A helical minibinder against a bacterial nucleotidyltransferase domain

The surface we are looking at runs across a helix, the strand beside it and the surrounding loops, with exposed hydrophobic side chains set among acidic ones. It belongs to our target, a bacterial nucleotidyltransferase domain-containing protein, and an 82-residue minibinder was designed to cover it. All the structures and binding outcomes you will meet here are predictions, with no affinity measurements behind them.

This was the target sequence: MNFGLRESDLEYIVNVISGFDEIEKASIFGSRAKGNYKPGSDIDISIYGENINLDILSKLNSILEEKSPMPYFFDIVDYSHLKHKELKEHIDRVGKVIFCRK

And this was the starting binder: DAEAEYLRQLVEQTAEQNLRMRALIRRRLRSGKGLSPAQRRRLEAQIPHLFRKMVRRAMWYLPEVSEEEYAAAFAEMDRRLQ

Predicted structure:
């Protein structure tokens, strides 16, 4: 399952995420996980980890948004600090794991 | 409250990043160099889209502030970056 992304784009995203030891797991959620995305839909990613902080989020956003040749916009969510109940339930229900640290 | 301060900083920092992206898109549109009509329309659509996402993300972390209040605060920040 490639979530409407080229295989190379998905591989790049996973490789970038894997470079952060603080990230234990990452999932795609939203329309790309549900399969009702449009070509220009954002890439919605939830990340998991006890040690995720502002520096980690800032660096991850910068790499994916600034250096990526991809024509996509990212929406990266720190699941551990998420307060929005309905969004948490959505992520739990439809989220598809794309990275899990061994 | 350390968690509340973390969440305020997270909302503010990501808002600033998104507003800088909007400013870069506006600058690209003003130059007009190398843009097809379809490319121009796509970039123009991103400006309101990124703002709406920014407000929604703020509410995901700190939902006690209303959508209207976030939109007003972020619009002020946007004006300062233009």

In the starting model, the binder's first helix laid Y6 and L10 against target L54. Its second helix offered K53, R56 and R57 to target D75, then set W60 and Y61 against the stretch from target D75 to L87. Each candidate was made from the best design so far, which I'll call the incumbent, and compared with it.

We begin with Q46E. Placed in the starting design, it seemed highly favorable to predicted binding. Residue 46, on the binder's second helix, rested on target F73 both as glutamine and as glutamate, so the local contact doesn't explain the gain. The whole binder shifted, however. Its Q13 gained a hydrogen bond to target D55 and its Q17 to target N61, while Y6 and L10 gave up some contacts. The benefit may have come from that reseating, and this candidate became the incumbent.

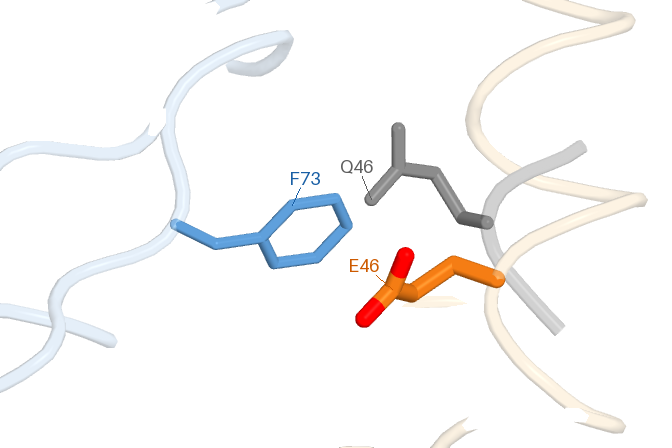
Binder mutation Q46E beside target F73, with the old side chain in gray, the new one in orange and the target residue in blue. Only one of the repeated predictions is pictured each time, with dashes for its possible hydrogen bonds; the text goes by what most predictions agree on, which may be fewer bonds.

For Q13N, on the first helix, the prediction against this target was strongly unfavorable. Glutamine had leaned on target L54 and hydrogen-bonded to D55, whereas asparagine, one methylene shorter, only grazed L54. The binder moved again, and its Q17 lost hold of target N61 and E65. Reach probably mattered here, since the amide itself was unchanged.

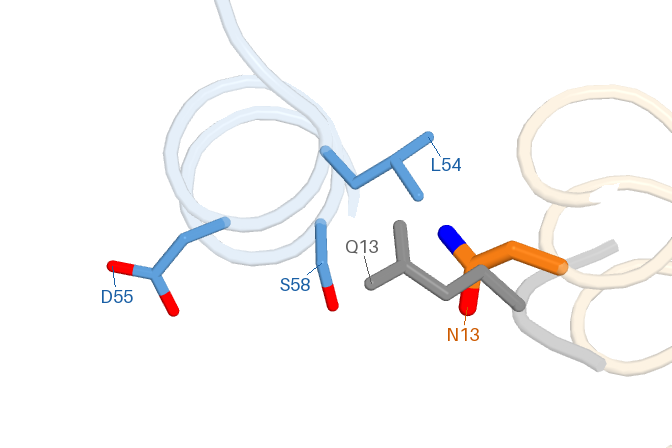
Binder mutation Q13N with target L54, D55 and S58.

The next candidate combined Q13K with R57K. Versus the incumbent, it was predicted to be the stronger binder. K13 formed a salt bridge with target D55 in place of the hydrogen bond. On the second helix, K57 kept arginine's salt bridge to target D75 but lost its packing there and its bond to the backbone of target F74. The new charge pair is a plausible cause, though we can't divide the credit. Both mutations were carried forward.

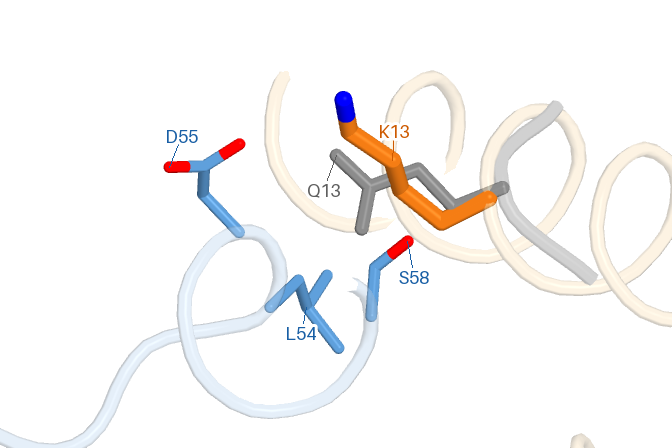
Binder mutation Q13K with target L54, D55 and S58.

K53R, placed in this new incumbent, seemed unfavorable to modelled binding. The lysine on the second helix had paired with target D42, and arginine reached D75 as well, as did binder R56. Elsewhere, binder R27 lost its salt bridge to target E66, and binder L43 came off target F73. Those losses may have outweighed the added charge pairs, and lysine stayed.

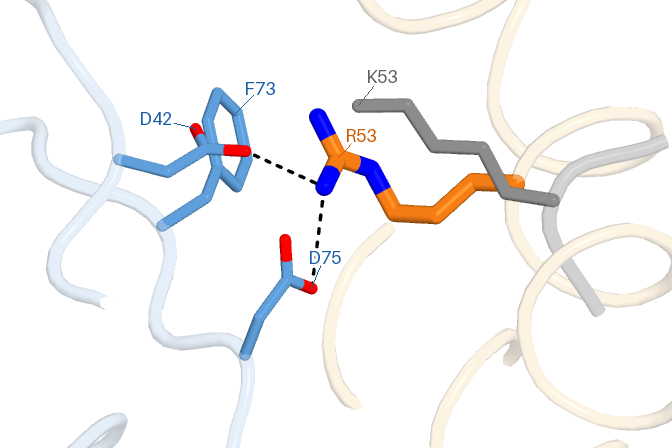
Binder mutation K53R among target D42, F73 and D75.

For Q17H, the computed verdict was essentially no effect. On the first helix, glutamine had hydrogen-bonded to target N61 and E65. Histidine kept the bond to E65 and lay against both residues, while binder R20 settled onto target S62. One polar side chain apparently stood in for another, and the incumbent kept its glutamine.

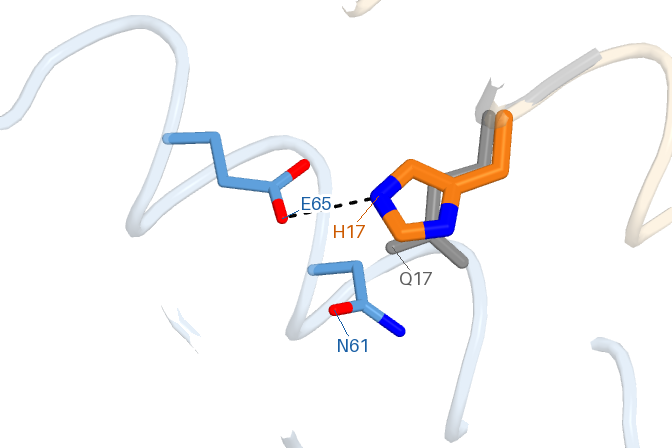
Binder mutation Q17H beside target N61 and E65.

Then came W60Q with Y61Q. Versus the incumbent, this variant was expected to be a far weaker binder. At the end of the second helix, W60 had nestled among target D75, V77, L82, H84 and L87, its backbone bonding to those of K83 and H84. Binder Y61 had lain against target D78, H81 and L82 and bonded to the D78 backbone. With glutamines there, the binder could not be placed reliably, perhaps because flexible amides cannot replace broad aromatic faces.

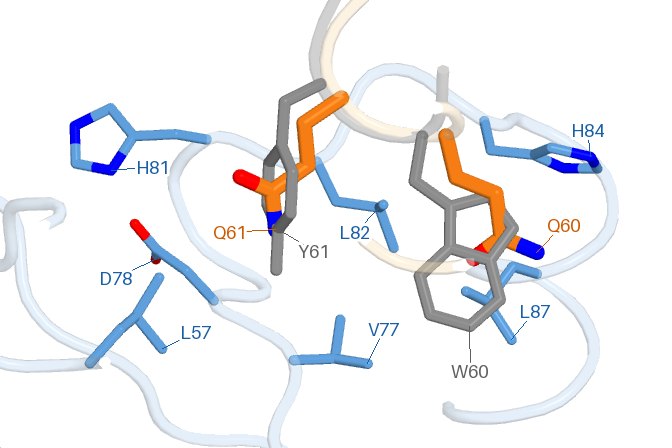
Binder mutations W60Q and Y61Q with target V77, D78, H81, L82, H84 and L87.

R20L, on the incumbent's first helix, appeared very unfavorable to predicted binding. The arginine had only brushed target S58 and S62, yet the leucine variant gave no trustworthy bound arrangement. Losing a positive charge near an acidic surface may have hurt, but those faint contacts don't explain so large a drop.

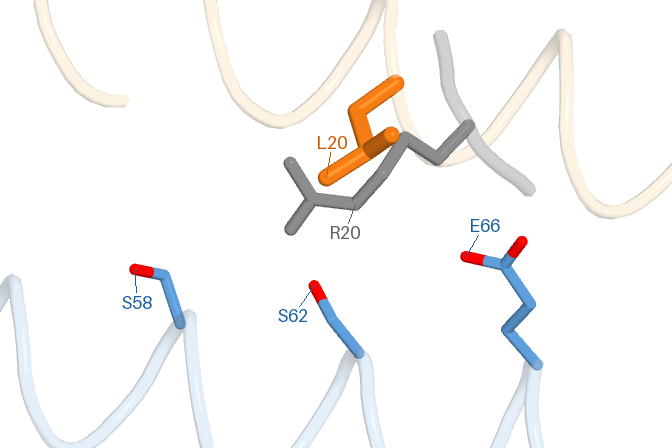
Binder mutation R20L near target S58, S62 and E66.

W60S against the target was computed to be strongly unfavorable. Serine has almost nothing to spread over the patch around target V77, L82 and L87 that the tryptophan ring had covered, and the binder's position became uncertain. Because binder Y61 was untouched, this showed that losing the tryptophan alone was enough to undo the modelled interface.

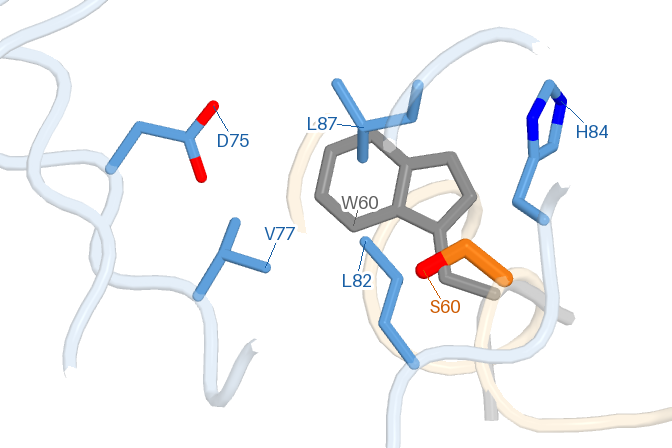
Binder mutation W60S with target D75, V77, L82, H84 and L87.

Versus the incumbent, the candidate carrying Q9F and R28L was predicted to bind much more weakly. Both positions lay on the first helix at the fringe of the interface, Q9 just reaching target L54, and R28 just reaching target E65 and M70. Making them hydrophobic left no dependable model of the complex. The old contacts offer little explanation, and neither mutation can be singled out.

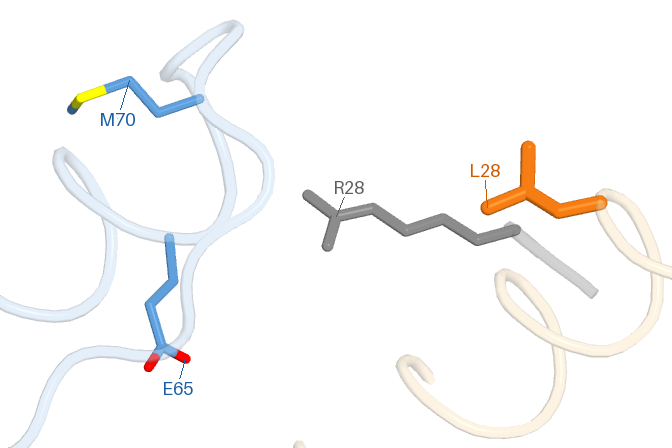
Binder mutation R28L near target E65 and M70.

Y6V seemed, in the model, to be very unfavorable to binding. The tyrosine, early in the first helix, had rested on target L54, and with valine no convincing placement emerged. Valine is hydrophobic too, but it is short, branched and less suited to a helix, so either lost reach or a less stable helix could have been responsible.

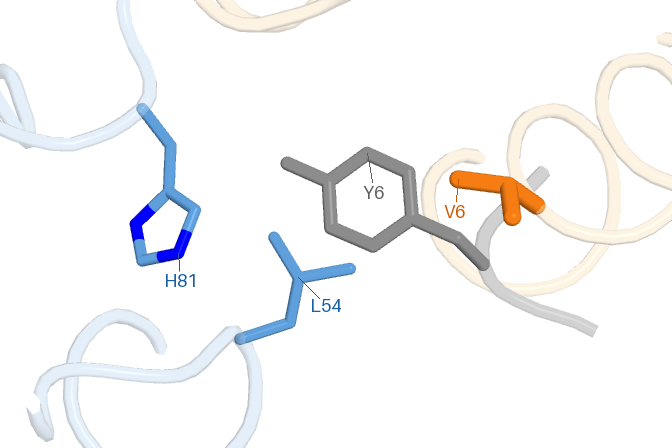
Binder mutation Y6V, laid onto the earlier design's pose, with target L54 and H81.

For Q17Y together with L43Q, the prediction was unfavorable. Y17 engaged target E65 but let go of N61. On the second helix, Q43 stayed against target F73 and added a hydrogen bond to the backbone of P71. Binder R20 took over target E66 from binder R27, and binder R28 bonded to the backbone of target M70. The new polar contacts apparently did not repay what was lost, though either mutation could have been at fault.

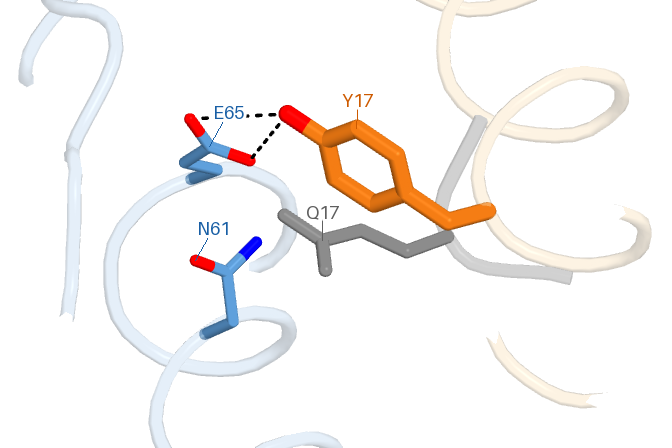
Binder mutation Q17Y beside target N61 and E65.

Compared with the incumbent, the R27F variant was expected to be much the weaker binder. This first-helix arginine had formed a salt bridge with target E66, which a phenyl ring cannot do, and the variant found no clear seat on the target. The acidic surface here presumably suited a positive charge better.

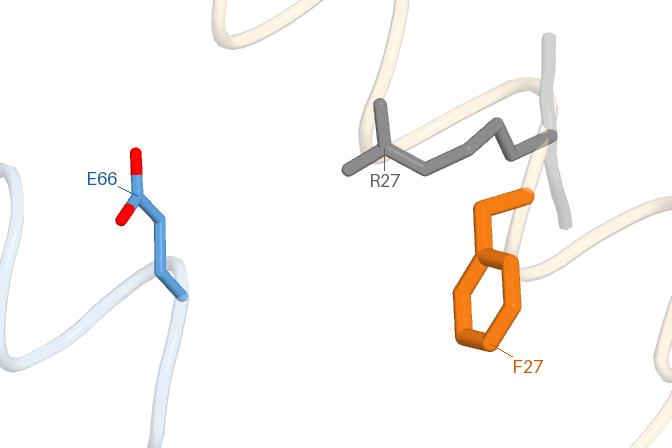
Binder mutation R27F beside target E66.

L62I and E64M, placed together in the loop after the second helix, seemed highly unfavorable to computed binding. Residue 62 skimmed target K83 before and after, while residue 64 lost its slight contact with that lysine. Farther off, binder K57 gained packing on target D75, and binder R27 parted from target E66. Removing a negative charge near K83 may have contributed, but these small changes don't fully account for the result.

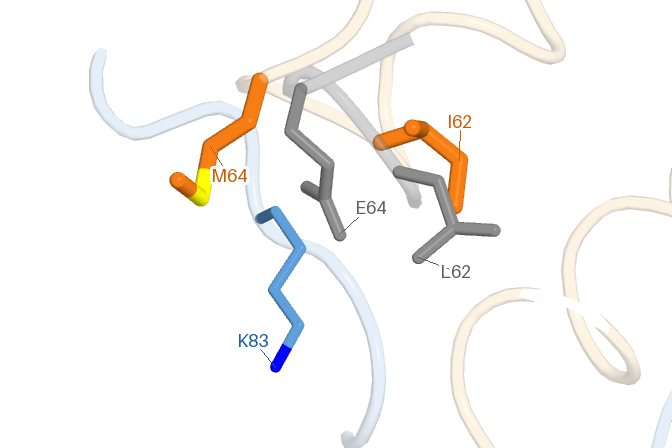
Binder mutations L62I and E64M near target K83.

For R27V with Y61R, the forecast against the target was strongly unfavorable. One mutation removed the charge that had paired with target E66, and the other removed the ring that had lain against target D78, H81 and L82. The complex could no longer be modelled with confidence, and either loss might have been enough.

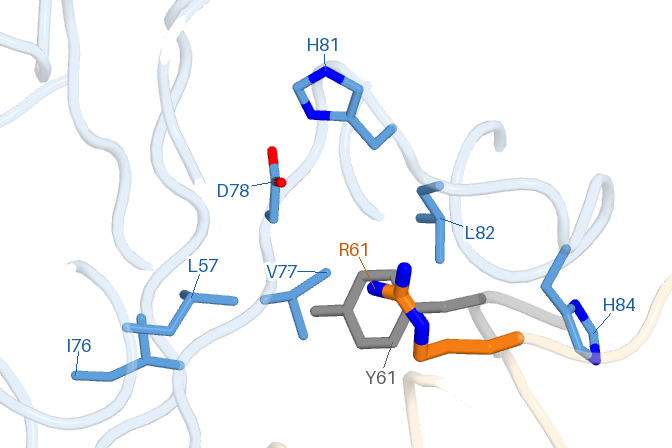
Binder mutation Y61R with target L57, D78, H81, L82 and their neighbors.

Versus the incumbent, L43K was predicted to give a far weaker binder. Lysine still lay on target F73, as leucine had, but binder M21 left that ring for target S62, and binder Q17 moved from target N61 to S58. A charged side chain may have disturbed the hydrophobic cluster around F73 even while keeping its own contact.

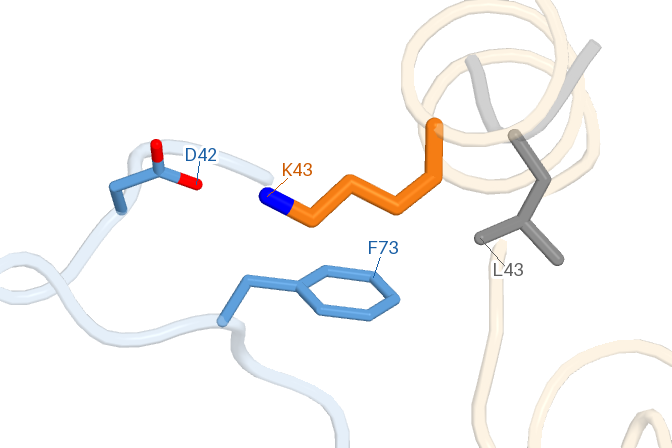
Binder mutation L43K with target D42 and F73.

Y61W, introduced into the incumbent, looked very unfavorable to predicted binding, and left the binder's placement unresolved. Tryptophan is aromatic, but it is bulkier than tyrosine and lacks the hydroxyl. The site between target D78, H81 and L82 may have needed both tyrosine's dimensions and its hydrogen bond to the D78 backbone.

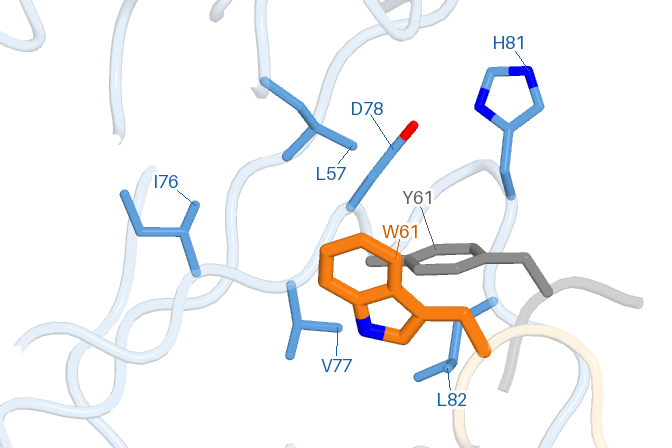
Binder mutation Y61W with target L57, I76, V77, D78, H81 and L82.

For T14F, the computed verdict was favorable. Threonine, on the first helix, had made no lasting contact with the target. Phenylalanine just reached target L54 and L57, while binder W60 lost its contact with target L82. A ring beside exposed leucines makes chemical sense, although so light a touch is only a partial explanation. This candidate became the incumbent.

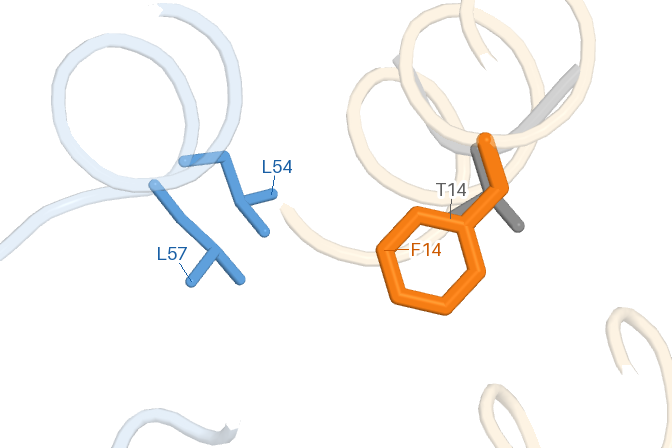
Binder mutation T14F beside target L54 and L57.

Versus that incumbent, the R28A variant was expected to bind far more weakly. By now binder R28 was lying along target M70 and hydrogen-bonding to the backbone of S68. Alanine has neither the length nor the polar tip for that, which probably explains why no reliable complex was obtained.

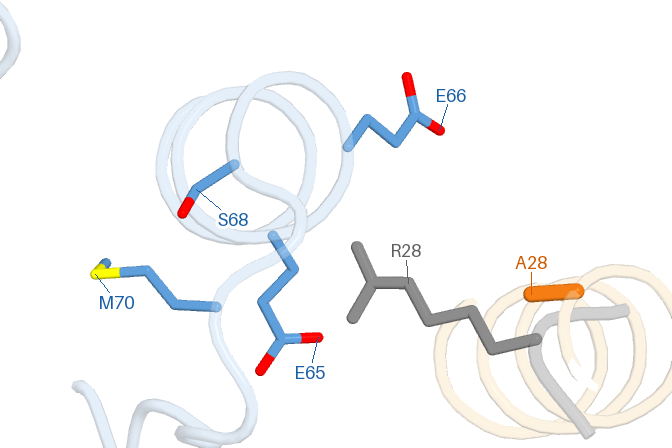
Binder mutation R28A with target E65, E66, S68 and M70.

K13A, placed in the same incumbent, seemed strongly unfavorable to modelled binding. Alanine sat against target L54, but the salt bridge to D55 was gone. Binder Y6 also came away from target L54 and H81, although W60 regained target L82. Taken with the asparagine result, this suggested that position 13 needed a polar side chain long enough to reach D55.

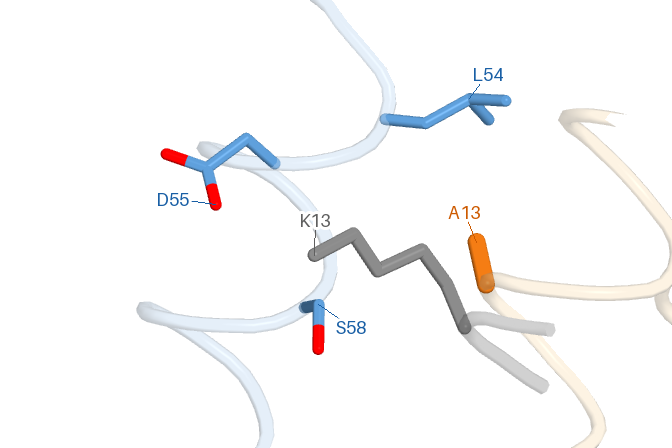
Binder mutation K13A with target L54, D55 and S58.

The best design overall therefore carried Q13K, T14F, Q46E and R57K. It was predicted to bind far better than the starting design, and its interface was modelled with confidence.

Here is its sequence: DAEAEYLRQLVEKFAEQNLRMRALIRRRLRSGKGLSPAQRRRLEAEIPHLFRKMVRKAMWYLPEVSEEEYAAAFAEMDRRLQ

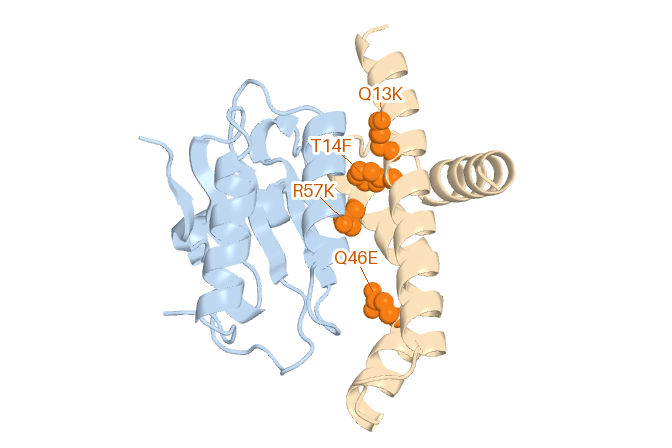
The whole final complex, with the target in pale blue, the binder in pale orange and the side chains that differ from the start as orange spheres.

So what did this target want? At the end of the binder's second helix, the predictions favored tryptophan at 60, over target V77, H84 and L87, and tyrosine at 61, against target D78, H81 and L82. Around target F73 they favored leucine at 43, alongside binder M21 and I25, and glutamate at 46, for reasons its own contact left unclear. Near target L54 they favored tyrosine at 6 and phenylalanine at 14.

Across the acidic surface, they favored long positive side chains, with lysines at 13, 53 and 57 paired to target D55, D42 and D75 respectively, and arginine at 28 reaching the target loop at S68 and M70. Arginines at 20 and 27 were also worth keeping, though neither was a main contact in the final model. Position 17 accepted glutamine or histidine against target N61.

The predictions argued against shortening the side chains at 6, 13, 28 or 60, trading the first helix's arginines for hydrophobic residues, putting lysine at 43, or making the paired loop change at 62 and 64. Even swaps that look conservative, such as K53R and Y61W, lowered predicted binding, so the length and shape of a side chain seemed to matter along with its chemical class.